Designing a nanobody against a MerR-type protein

The target is a MerR-type helix-turn-helix protein from Candidatus Pelagibacter, possibly just one domain of it. The site is a mostly helical surface with an adjoining loop, mixing hydrophobic and charged side chains.

Target sequence: MNKKKKAFKTVGEVCQILGLIDNTTGRNKTYLLRFWEKKFKQAKCSVVYNGRRYYSDDNIKVLHTIKSLLNDEGLTLNKVKMLLNEKKTKTEVDSKNDKYINHEQLKKIKKIISEIKNIL

Starting nanobody: QVKLEESGGGSVQAGGSLRLSCAASGHIFGFFYMGWFRQVPGKEREGVARINLFLGTTWYADSVRDRFTISQDNAKNTVYLQMNSLKLEDTAIYYCTLSNTGNLTNGSGYLVWGQGTQVTVSS

Co-folded model of the target and the binder:
Amino acid sequence: MNKKKKAFKTVGEVCQILGLIDNTTGRNKTYLLRFWEKKFKQAKCSVVYNGRRYYSDDNIKVLHTIKSLLNDEGLTLNKVKMLLNEKKTKTEVDSKNDKYINHEQLKKIKKIISEIKNIL
Amino acid sequence: QVKLEESGGGSVQAGGSLRLSCAASGHIFGFFYMGWFRQVPGKEREGVARINLFLGTTWYADSVRDRFTISQDNAKNTVYLQMNSLKLEDTAIYYCTLSNTGNLTNGSGYLVWGQGTQVTVSS
């Protein structure tokens, strides 16, 4: 039987995997994971054991997507929330708030959101 | 441990094209970014292009936007940098990188560098 605890990741391990690390101190930005959990229902862990959160590979894929949409693509919290909650693969975006997203980026984002819908 | 093997560098006249390749060996998941930095001797390294291996989204430095295209072949664990309309200022050593951060200059996360490949653009 697999070691269940080693198959899941702790908050600190998730921060390392996602590169959520303070450049000045080298410490894990664990507060970001808690903040995202509050803002996005999809940013959850799979198991809580003795007050500690444990994340599956699917949980981490969702967190990586959130991080990338916010940090790499420059989307607002509200836009990311809308994209994650959208029931269909085609995503409509507010053109005023998304003027920095080109057509090619938007197509890639819609495809990727569609691919992770099954784990959301 | 992941290793990066770069290829495709060389000499070309201004206006020409080159295609760089970077093959990653070892265990890679779609939670990483791959891309290129370049360095002119005596100057700081600068980011050129980056791709999110999971999402497929890309980033380019302003100086190369619309001339360079980064792409991936997940079946071969390989990324490519298609460099078109090359200019004298593109002459540099190009380093493939793999990182778990999007800024590629941040040393506080996981970061792997290739050995570098020379690109020389002549008039």

Numbering is sequential along each chain, and every substitution is in the nanobody. All structures and outcomes here come from computational predictions of the interface, not from measurements.

1. What happens when CDR2 changes Asn52 to Gln and Leu55 to Trp? The mutant comes out far behind in the prediction, with no reliable pose. Asn52 had hydrogen-bonded to target His64 and Ser68, and Leu55 had touched target Ile112. Either larger side chain may spoil the fit.

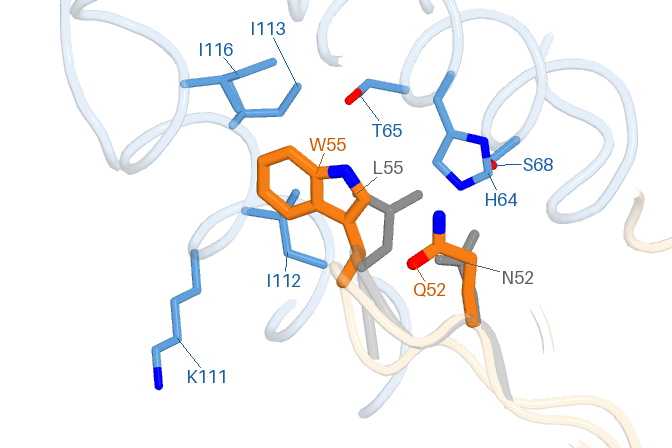
Asn52 to Gln and Leu55 to Trp, overlaid on the earlier pose near target His64, Ser68 and Ile112, with old side chains gray, new ones orange and target residues blue. Only one of the repeated predictions is pictured each time, with dashes for its possible hydrogen bonds; the text goes by what most predictions agree on, which may be fewer bonds.

2. How does Tyr33 to Arg, in CDR1, fare? It is predicted to weaken binding sharply, leaving placement uncertain. Tyrosine lay against target His64 and Asp72 and hydrogen-bonded to Ser68 and Asp72. Arginine could pair with aspartate, but probably cannot replace a rigid ring with a well-placed hydroxyl.

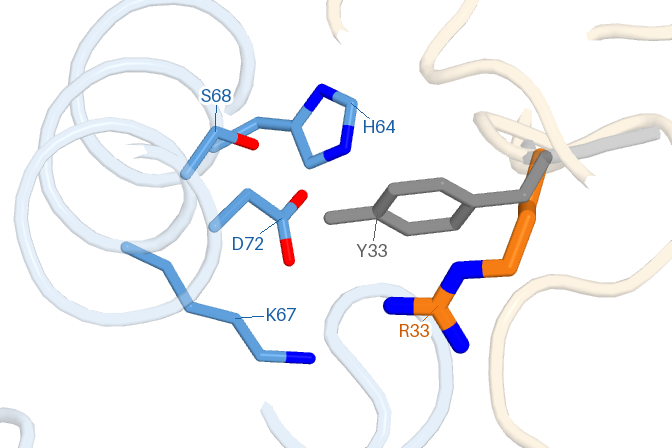
Tyr33 to Arg beside target His64, Ser68 and Asp72.

3. What about Phe31 to Leu, Tyr33 to Ser and Asn52 to Ala? This mutant underperforms badly in silico and finds no dependable pose. Phe31, in CDR1, had contacted target Ile17, Ile60, Lys61 and His64. Shortening the other two plausibly removes the hydrogen bonds around target Ser68, though the three effects cannot be separated.

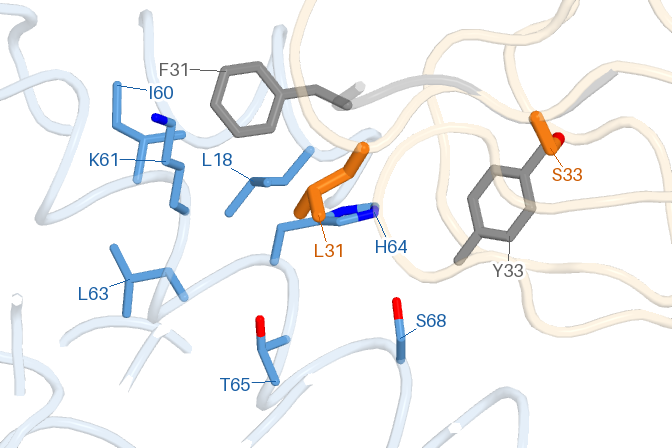
Phe31 to Leu and Tyr33 to Ser, overlaid on the earlier pose near target Ile60, His64 and Ser68.

4. Where do Phe54 to Tyr in CDR2 and Asn100 to Thr in CDR3 lead? Binding is far less likely, by the model. The nanobody docks differently: residue 54 leaves target Lys61, His64 and Ile116 for Lys9, Ile17 and a hydrogen bond to Asp57. Thr100 only grazes the target, losing asparagine's hydrogen bonds to Gln16 and Lys67.

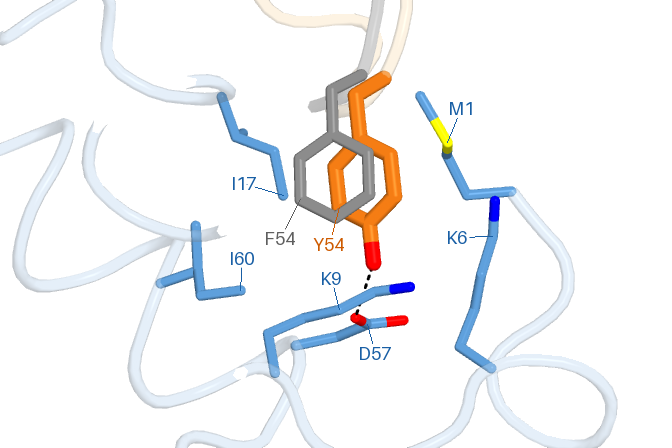
Phe54 to Tyr near target Lys9, Ile17 and Asp57, with the old binder overlaid on the new pose.

5. What does Asn100 to Ser do alone? It comes out ahead in the prediction and becomes the best design so far. Serine hydrogen-bonds to the backbone of target Ile17 instead of Gln16. The pose shifts, and Phe29 settles against target Asp57, Ile60 and Lys61 as Phe31 withdraws, so the gain may extend beyond serine's own contact.

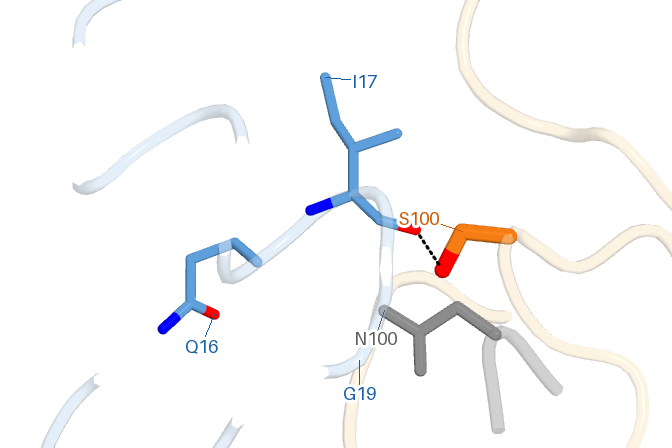
Asn100 to Ser beside target Gln16, Ile17 and Gly19.

6. With Ser100 as the baseline, how do Gly30 to Phe, Arg50 to Asn and Ser100 to Asn combine? They are expected to reduce affinity greatly. Phe30, in CDR1, meets target Ile17, but Asn100 forms no hydrogen bond and Phe29 loses its patch. Residue 50, in CDR2, makes no lasting target contact in either form.

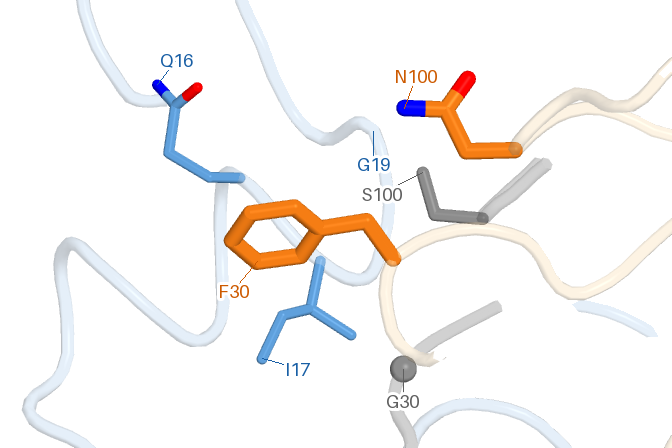
Ser100 to Asn and Gly30 to Phe near target Gln16, Ile17 and Gly19.

7. What follows from Tyr110 to Arg in CDR3? The mutant falls far behind in the prediction. Tyrosine rested on target Gln16 and Ile17, whereas arginine holds nothing consistently. A flexible, charged side chain is probably a poor cover for isoleucine.

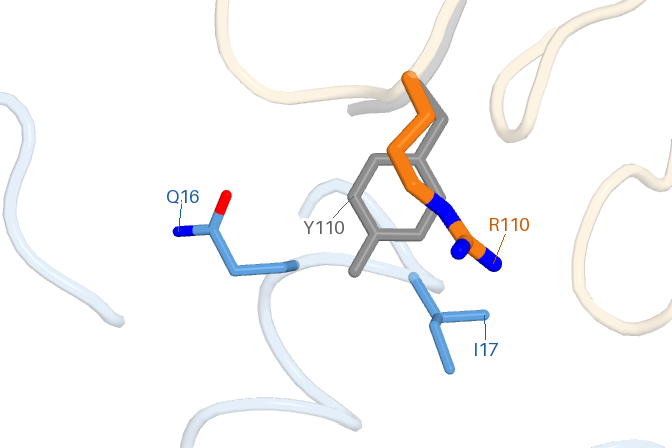
Tyr110 to Arg beside target Gln16 and Ile17.

8. How does the model respond to Phe29 to Met in CDR1? It predicts much weaker binding and no trustworthy pose. The ring lay across target Asp57, Ile60 and Lys61. Methionine is also hydrophobic, so the flat shape may be what matters here.

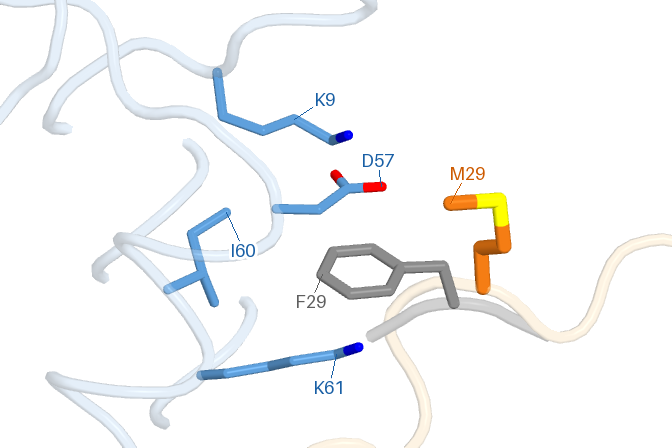
Phe29 to Met, overlaid on the earlier pose near target Asp57, Ile60 and Lys61.

9. What comes of Thr58 to Trp in CDR2? It underperforms heavily in silico. Threonine only brushed target Lys108, while tryptophan covers Glu104, Gln105 and Lys108. However, the pose shifts and Phe29 loses its patch, which may cost more than the new contacts supply.

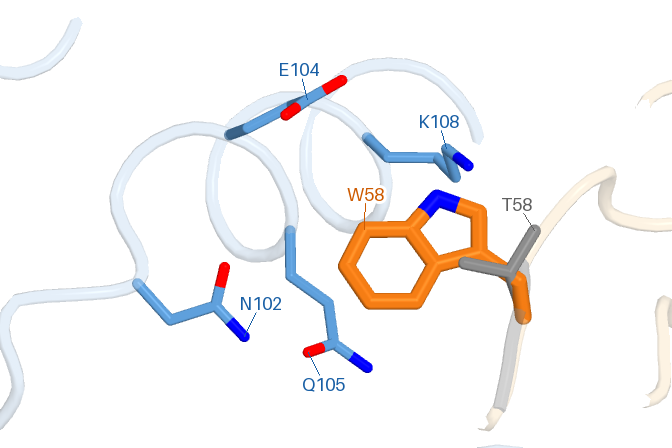
Thr58 to Trp near target Glu104, Gln105 and Lys108, with the old binder overlaid on the new pose.

10. And Gly30 to Phe together with Thr58 to Trp? The pair is predicted to strengthen binding and is kept, alongside Ser100. Phe30 reaches target Lys9, Ile17, Asp57 and Ile60, where glycine only skimmed Ile17. Trp58 lies against target Glu104 and Lys108 and hydrogen-bonds to both, and framework Arg65 gains a salt bridge to Glu104. Only Phe30 distinguishes this from the previous mutant, suggesting that it secures CDR1 when Trp58 is present.

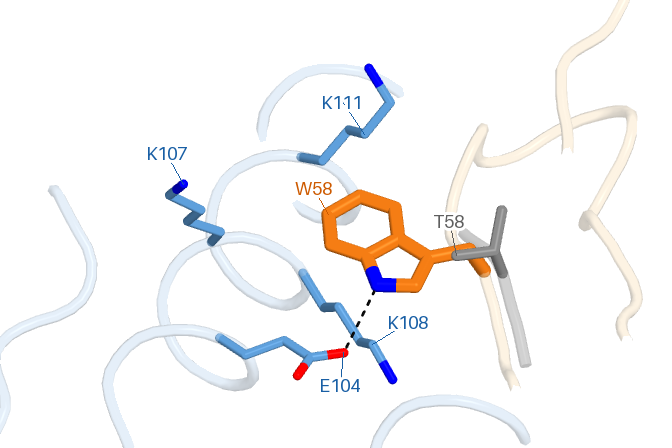
Thr58 to Trp beside target Glu104, Lys107, Lys108 and Lys111.

11. What is the effect of Leu55 to Phe with Tyr110 to Ser? Affinity is expected to drop steeply. Phe55 keeps leucine's contacts with target His64, Thr65, Ile112 and Glu115 and adds Ser68. However, Ser110 gives up target Ile17, and Phe30 loses Asp57. Either substitution could be responsible.

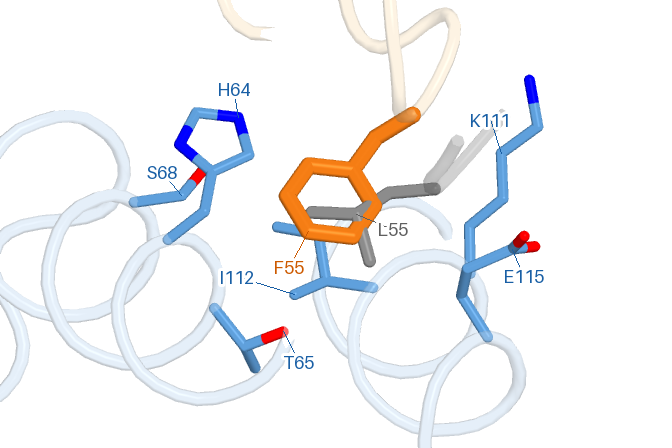
Leu55 to Phe among target His64, Thr65, Ser68, Ile112 and Glu115.

12. How does Ser100 to Asp compare? It is far less likely to bind, by the model, and has no convincing pose. Serine hydrogen-bonded to the backbone of target Ile17. Aspartate's charged side chain cannot donate a hydrogen bond and would probably repel backbone carbonyls.

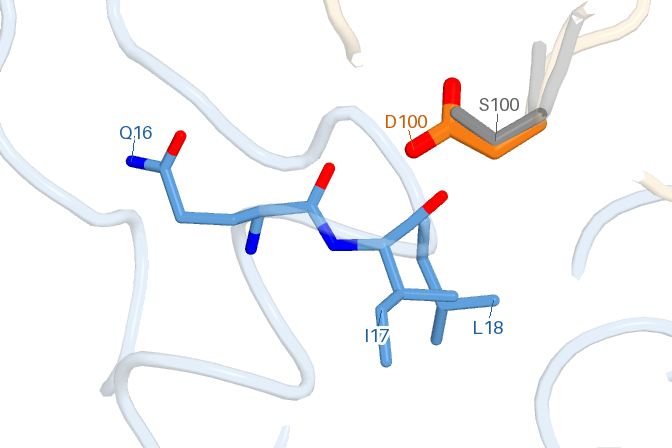
Ser100 to Asp, overlaid on the earlier pose near target Gln16, Ile17 and Leu18.

13. What happens with Phe29 to Arg, Phe32 to Met and Thr57 to Val? The mutant trails badly in the prediction, with its placement unresolved. In CDR1, Phe29 had grazed target Asp57 and Phe32 had contacted His64, while CDR2's Thr57 lay against target Lys108 and Ile112. Two rings and a hydroxyl disappear together, so the cause is unclear.

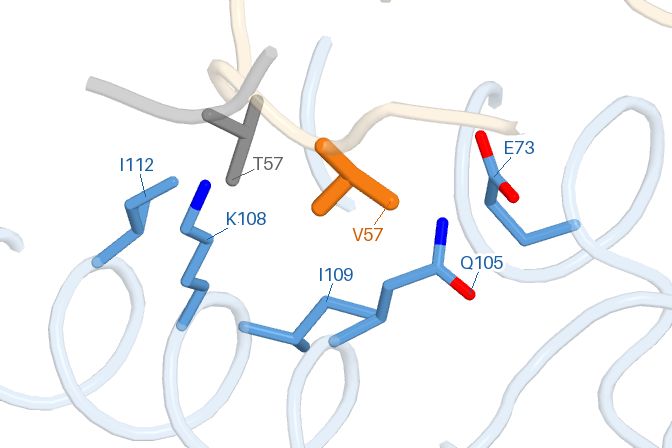
Thr57 to Val near target Lys108, Ile109 and Ile112.

14. What about Phe29 to Val, Ser100 to Thr and Tyr110 to Phe? These are predicted to weaken binding. Val29 still just brushes target Asp57, but Thr100 loses the hydrogen bond to target Ile17, and Phe110 slips off that same residue. A looser hold there may explain the decline.

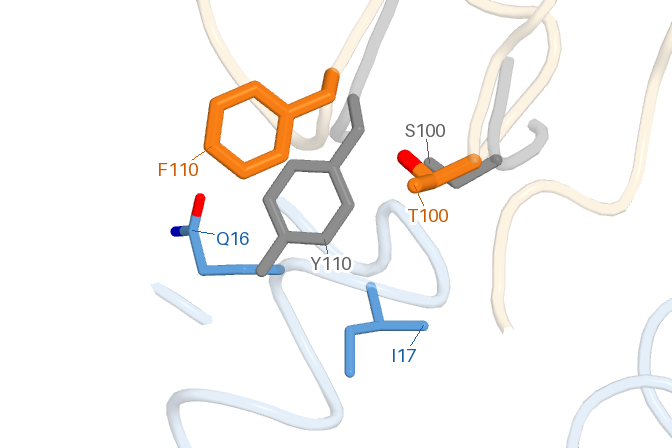
Ser100 to Thr and Tyr110 to Phe beside target Gln16 and Ile17.

15. How do Phe31 to Leu, Ser100 to Asn and Leu104 to Gly fare? The mutant outperforms the best design so far in silico and replaces it. Leu31 contacts target Ile60 and His64, where phenylalanine had become disengaged. Asn100 hydrogen-bonds to the backbone of target Gln16 and, through its own backbone, to Lys67, while Tyr110 releases Ile17. CDR3's residue 104 makes no stable target contact either way. No single substitution can take the credit.

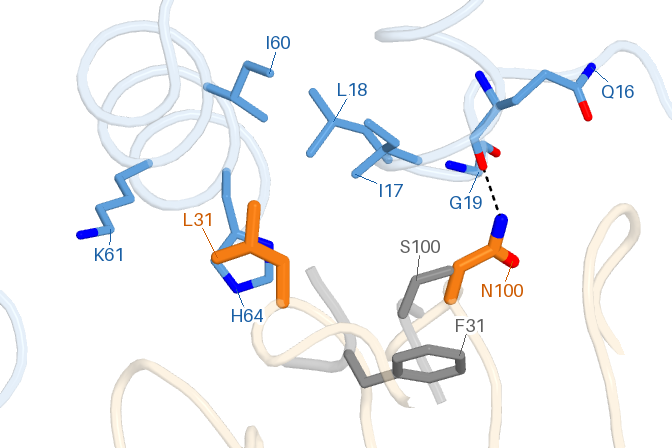
Ser100 to Asn and Phe31 to Leu near target Gln16, Gly19, Ile60 and His64.

This last mutant is the best overall, far ahead of the start in the prediction and with a confidently modelled interface. It carries Gly30 to Phe, Phe31 to Leu, Thr58 to Trp and Leu104 to Gly, with Asn100 restored.

Final nanobody: QVKLEESGGGSVQAGGSLRLSCAASGHIFFLFYMGWFRQVPGKEREGVARINLFLGTWWYADSVRDRFTISQDNAKNTVYLQMNSLKLEDTAIYYCTLSNTGNGTNGSGYLVWGQGTQVTVSS

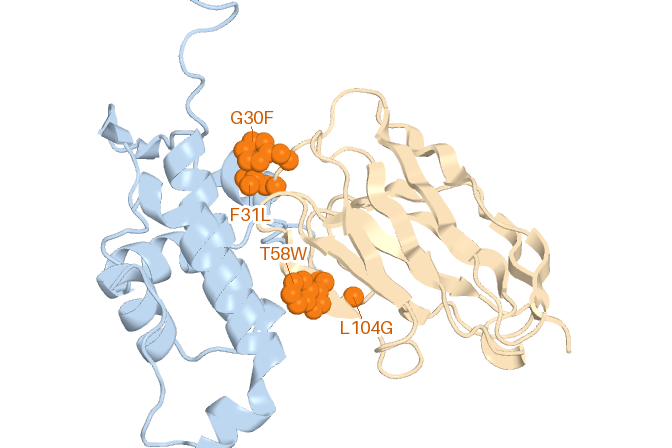
The final complex, with the target pale blue, the nanobody pale orange and side chains that differ from the start as orange spheres.

The predictions favor hydrophobic side chains at nanobody positions 29 to 31, covering target Ile17, Ile60, Lys61 and His64. Beside them, Tyr33 and Asn52 supply hydrogen bonds to target His64, Ser68 and Asp72. Phe54 and Leu55 span from target His64 to Ile112, Glu115 and Ile116. Trp58 suits target Glu104 and Lys108, but is favored only alongside Phe30. Position 100 does best with a small, neutral hydrogen-bond donor facing the target backbone, serine or asparagine depending on the other substitutions, while Ser108 holds the target loop at Ile21 and Asn23.

The predictions disfavor arginine at 33 or 110, methionine at 29 and aspartate at 100. Larger residues at 52, 54 or 55 and threonine at 100 also fare poorly, though they appear only in combinations. Added contacts seem to help only when CDR1 keeps its hold on the target.